Researcher: The target is a bacterial protein, probable cold shock protein A.

Target sequence: MVQGTVKWFNAEKGYGFISREGGPDVFVHYSEIEGTGYRGLEEGEQVSFEITEGKKGPQASAVRKH

Starting minibinder: MTLEKLLDGLASAIKSGYARNAELLIDMAEDAIRLLKKEGRKDLAKNFKKAAKKLRKIAKKGAEDSEEFEEVIEELKEAIDEVLN

Predicted structure:
Amino acid sequence: MVQGTVKWFNAEKGYGFISREGGPDVFVHYSEIEGTGYRGLEEGEQVSFEITEGKKGPQASAVRKH
Amino acid sequence: MTLEKLLDGLASAIKSGYARNAELLIDMAEDAIRLLKKEGRKDLAKNFKKAAKKLRKIAKKGAEDSEEFEEVIEELKEAIDEVLN
């Protein structure tokens, strides 16, 4: 589990980036946001997530709002 | 979405390990083009348009690990710096 702060999120396109300490910003797609109801993020929101490695690079998964 | 925040996000995508997503980079470059034209900075938008065109060819060939892709990444970095500086 990694802690981060939402840098920005484009609700129309459903993706954004999460800033964190000790590494580059991490891509997030709305489908990786856990919970019910609103499936989006707001700038400055605190989140925890897992980093999943793929061919395109690391991205956030299991994103939880705090 | 402000132009500055969009370009910050594009720079993050390039500098992150997620840089090998040509489709994402194309999408973000096209948004940058729209915002630059809206602000009357048409000459700067041309640099992003050229990069997006090259990225579309790379994506069609699946050549995201090519020298051409690395060249386009550097072109995008320069274009971003020119707008922000």

Modeller: Every structure and binding outcome here is a computed prediction rather than a measurement.

Researcher: Could the binder mutations D8N+Y18F+D27P boost binding?

Modeller: No, they are predicted to reduce it. Originally, binder Y18 rests against target F27, K56 and G57, while binder D27 forms a salt bridge with target K13 and a hydrogen bond with target Y15. Binder D8 has no steady contact. The mutant cannot be placed reliably. Proline may disrupt helix 2, but its effect is not isolated.

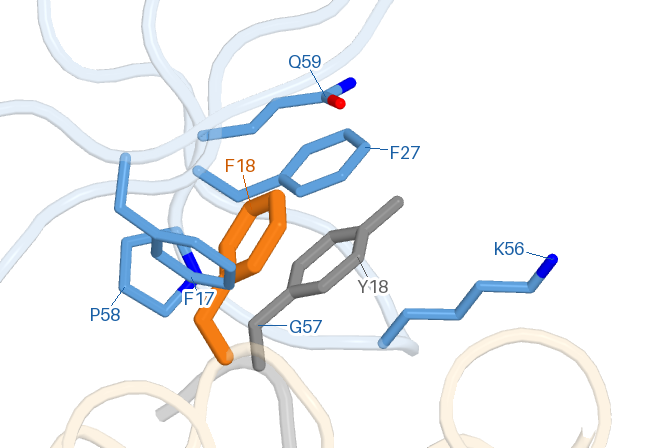
Y18F overlaid on the earlier pose near target F27, K56 and G57, with the old side chain gray, the new orange and target residues blue. Only one of the repeated predictions is pictured each time, with dashes for its possible hydrogen bonds; a bond that most other predictions lack is treated as absent in the text.

Researcher: How does G17S alter recognition of the target?

Modeller: Predicted recognition improves. The loop glycine only grazes the target, whereas serine packs against target P58 and hydrogen-bonds to the backbone of target F27 and P58. Its own backbone bonds to that of target D25, and binder E23 gains a salt bridge with target K56. The small hydroxyl side chain probably anchors the loop. This becomes the working design.

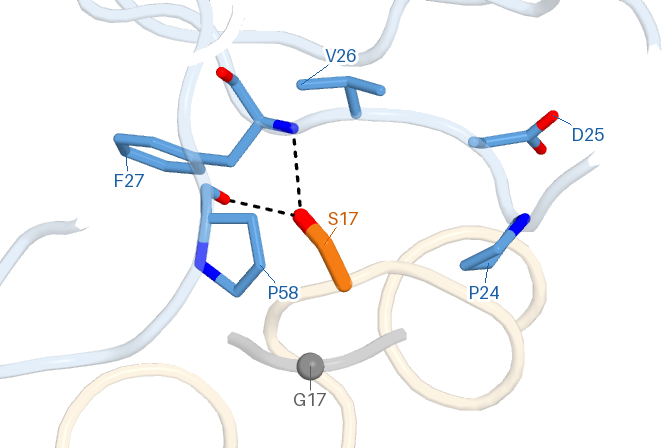
G17S beside target D25, F27 and P58.

Researcher: Should I worry that K5L might wreck binding?

Modeller: Binding is predicted to worsen. This helix 1 position keeps its backbone hydrogen bond to target W8, but leucine cannot replace lysine's salt bridge with target E43, which likely explains the loss.

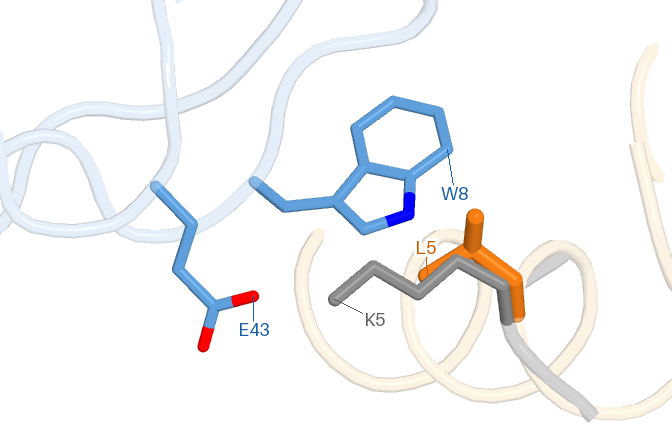
K5L beside target W8 and E43.

Researcher: What would you expect G9M+S16A+S17H to do to binding strength?

Modeller: I expect it to weaken binding. Binder M9 packs against target W8, but binder A16 loses contact with target D25, and binder H17 trades serine's hydrogen bonds for contact with target P24. Binder M1, K5 and S12 also lose contacts, though D27 gains some. Losing the loop anchor is one plausible cause.

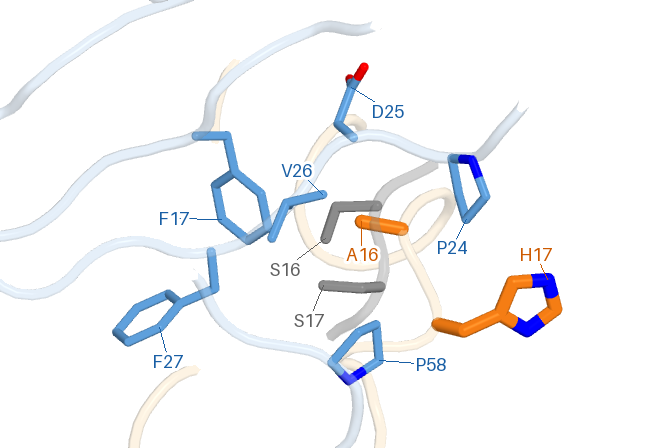
S17H and S16A near target F17, P24, D25 and P58.

Researcher: Would you expect S17G+Y18R to help the binder engage?

Modeller: No, it is predicted to hinder engagement. No dependable pose emerges, so arginine's contacts are unknown. Glycine removes the hydroxyl that reaches the target backbone, undoing the earlier gain, which could be explanation enough.

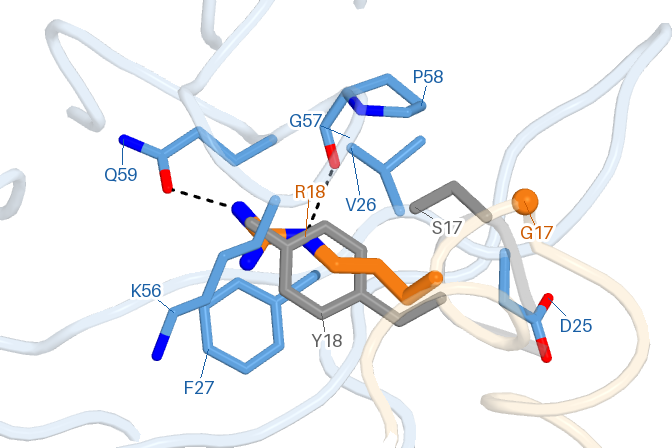
Y18R and S17G near target D25, F27, P58 and Q59.

Researcher: Does A13Y make this a weaker binder?

Modeller: Yes, weaker in the prediction. Tyrosine still touches target F17 from helix 1, but the binder shifts. Binder S12 and S16 come off target F17, while new contacts include binder L6 with target W8. The ring seems too bulky for the original fit.

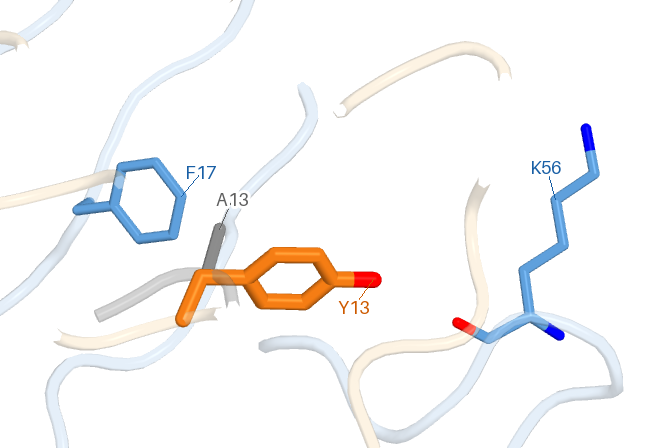
A13Y near target F17 and K56, with the old binder overlaid on the new pose.

Researcher: Could K5Y+E23W+D31K boost binding?

Modeller: No, predicted binding falls sharply, and the pose is uncertain. The original residues form salt bridges with target E43, K56 and K13, respectively. The mutations remove those charge pairings, and binder K31 may also repel target K13.

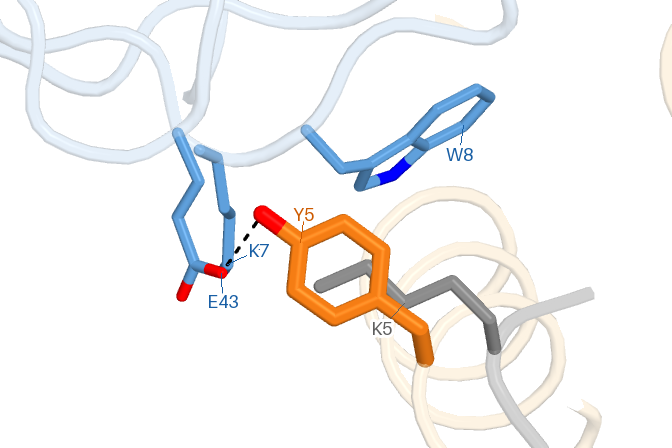
K5Y near target K7, W8 and E43.

Researcher: How does N21K alter recognition?

Modeller: Modelled recognition becomes far worse. The binder's loop asparagine lies against target K56. The mutant has no trustworthy pose, but repulsion between neighbouring lysines is a reasonable inference.

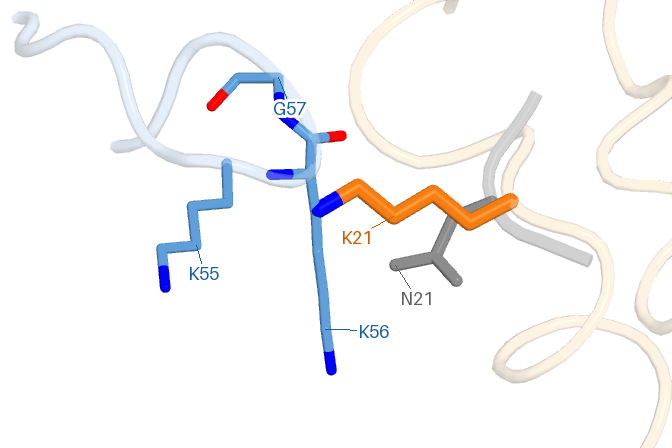
N21K overlaid on the earlier pose near target K55, K56 and G57.

Researcher: I'm worried L6V+G9M+S17F might wreck binding. Should I be?

Modeller: Yes, binding is predicted to worsen, with no reliable placement. Binder L6 and G9 only brush target W8, whereas binder S17 is closely engaged. Phenylalanine lacks its hydroxyl and may crowd the loop, although the helix mutations could contribute.

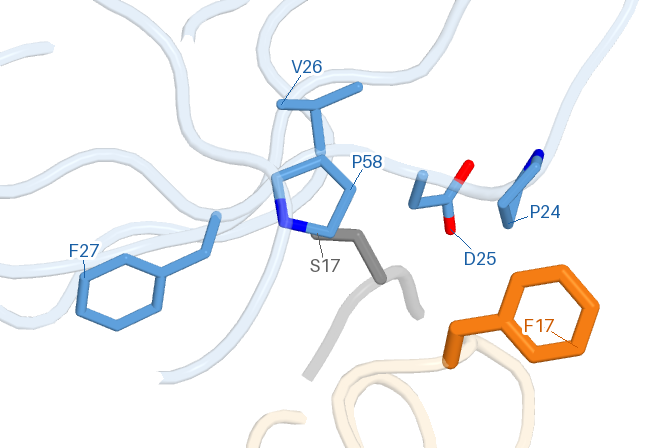
S17F overlaid on the earlier pose near target D25, F27 and P58.

Researcher: What, if anything, should G9L+K15H do to binding strength?

Modeller: It is expected to weaken it. In helix 1, binder G9 lightly touches target W8 and F17, and binder K15 skims target P24 and D25. Leucine may crowd the aromatic face, but these faint contacts and the mutant's uncertain pose settle little.

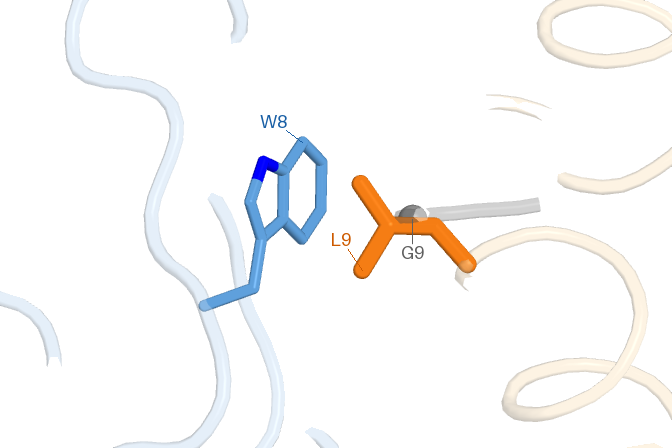
G9L beside target W8.

Researcher: Would you expect Y18R+N21D to help engagement?

Modeller: Yes, it is predicted to help. Binder R18 keeps tyrosine's packing against target F27, K56 and G57, and adds hydrogen bonds to target Q59 and the G57 backbone. Binder D21 still lies against target K56, where a negative charge should suit. Either mutation could be responsible, and both enter the working design.

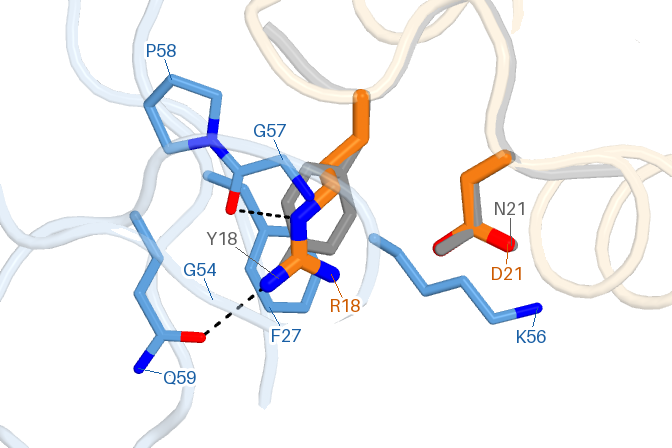
Y18R and N21D near target F27, K56, G57 and Q59.

Researcher: Does D27V+M28R make the binder weaker?

Modeller: Yes, predicted binding is far weaker, with no settled pose. In helix 2, binder D27 pairs with target K13, and binder M28 packs against target W8 and Y15. Valine removes that charge pairing, while arginine may fit the aromatic patch less well than nonpolar methionine.

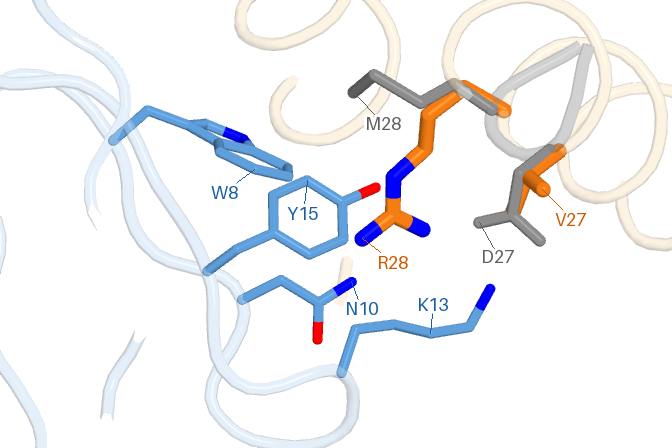
M28R and D27V overlaid on the earlier pose near target W8, K13 and Y15.

Researcher: Could A13V+S17K+R18D boost binding?

Modeller: No, a large loss is predicted, and the mutant cannot be positioned with confidence. Valine adds bulk where alanine meets target F17. The other mutations replace the loop side chains that hydrogen-bond to target F27 and G57 through Q59, probably loosening that anchor.

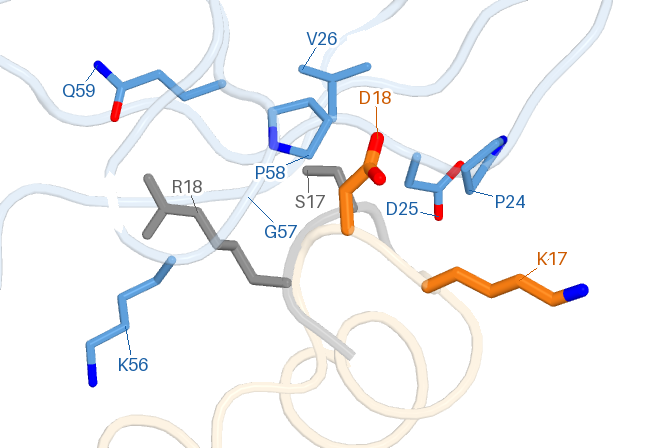
R18D and S17K overlaid on the earlier pose near target D25, G57, P58 and Q59.

Researcher: How does L6Q+D8E+A11I alter recognition?

Modeller: Predicted recognition improves, though the mutated residues' contacts do not explain why. Binder positions 6 and 8 still only graze target W8, and 11 has no steady contact. Elsewhere, binder D21 gains a salt bridge with target K56, binder D27 a hydrogen bond with target Y15, and binder M28 packing against target F17. The effect may be indirect. All three mutations join the working design.

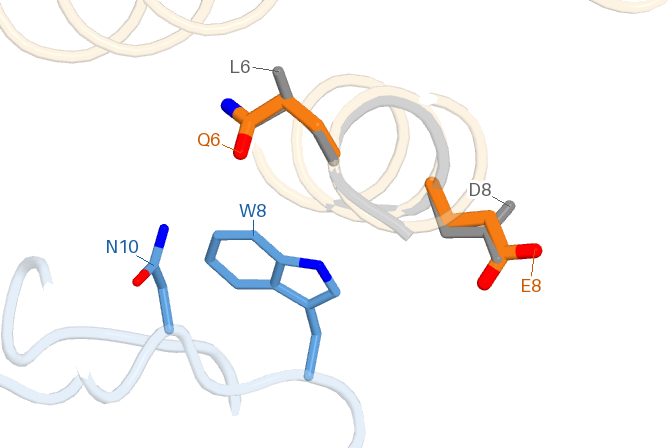
L6Q and D8E near target W8 and N10.

Researcher: Should I worry about A13G+K15F?

Modeller: No, it is predicted to enhance binding. Glycine touches target F17 less than alanine does, and binder F15, like the lysine, only skims target P24 and D25. The contacts offer no clear reason for the gain. The working design takes both mutations.

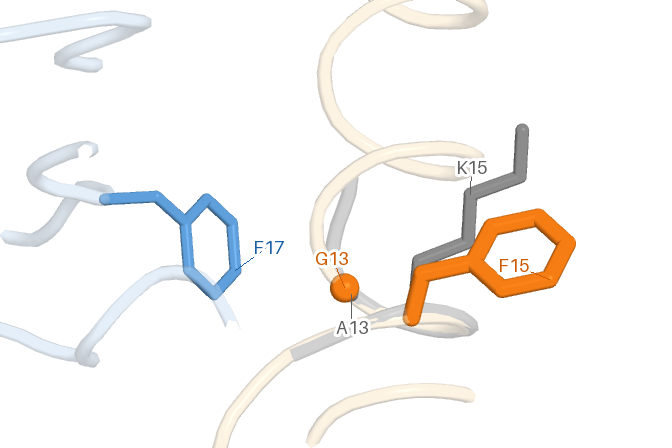
K15F and A13G with target F17.

Researcher: What would you expect E23Y to do to binding strength?

Modeller: Probably nothing, as predicted binding stays about level. In this design, either residue at this helix 2 position makes only glancing contact with target K56, so there seems little to lose. The working design keeps E23.

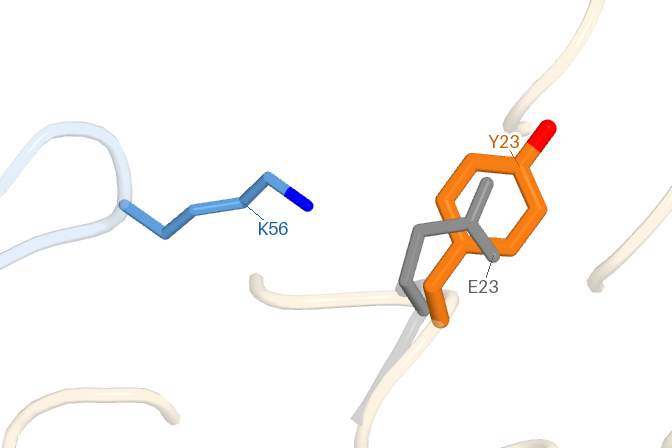
E23Y beside target K56.

Researcher: Which design comes out best overall?

Modeller: The one carrying L6Q+D8E+A11I+A13G+K15F+G17S+Y18R+N21D. It is predicted to bind far better than the start, with a confidently modelled interface.

Final sequence: MTLEKQLEGLISGIFSSRARDAELLIDMAEDAIRLLKKEGRKDLAKNFKKAAKKLRKIAKKGAEDSEEFEEVIEELKEAIDEVLN

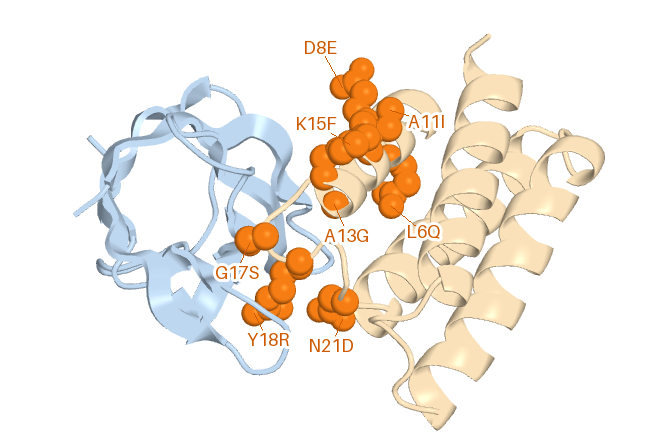
The final complex, with the target pale blue, the binder pale orange and side chains that differ from the start as orange spheres.

Researcher: What does this target want from a binder?

Modeller: The predictions favor a hydrogen-bonding loop, nonpolar cover for the target's aromatic face, and complementary charges around it. In the loop, small, polar binder S17 bonds to the target backbone and is the only gain traced to a single mutation. Binder R18 adds a long hydrogen-bond donor reaching target G57, P58 and Q59.

Hydrophobic binder M1, L24 and M28 together cover target W8, Y15, F17 and F27, with small binder S12 and S16 also against target F17. Acidic binder D21 pairs with target K56, binder D27 and D31 with target K13, and basic binder K5 with target E43.

The predictions argue against a positive charge at binder position 21, losing the charge at 5, and a large ring at 13. Bulk at 9 or 17 and replacing D27, M28 or D31 also look unfavorable, though that evidence comes only from combined mutations.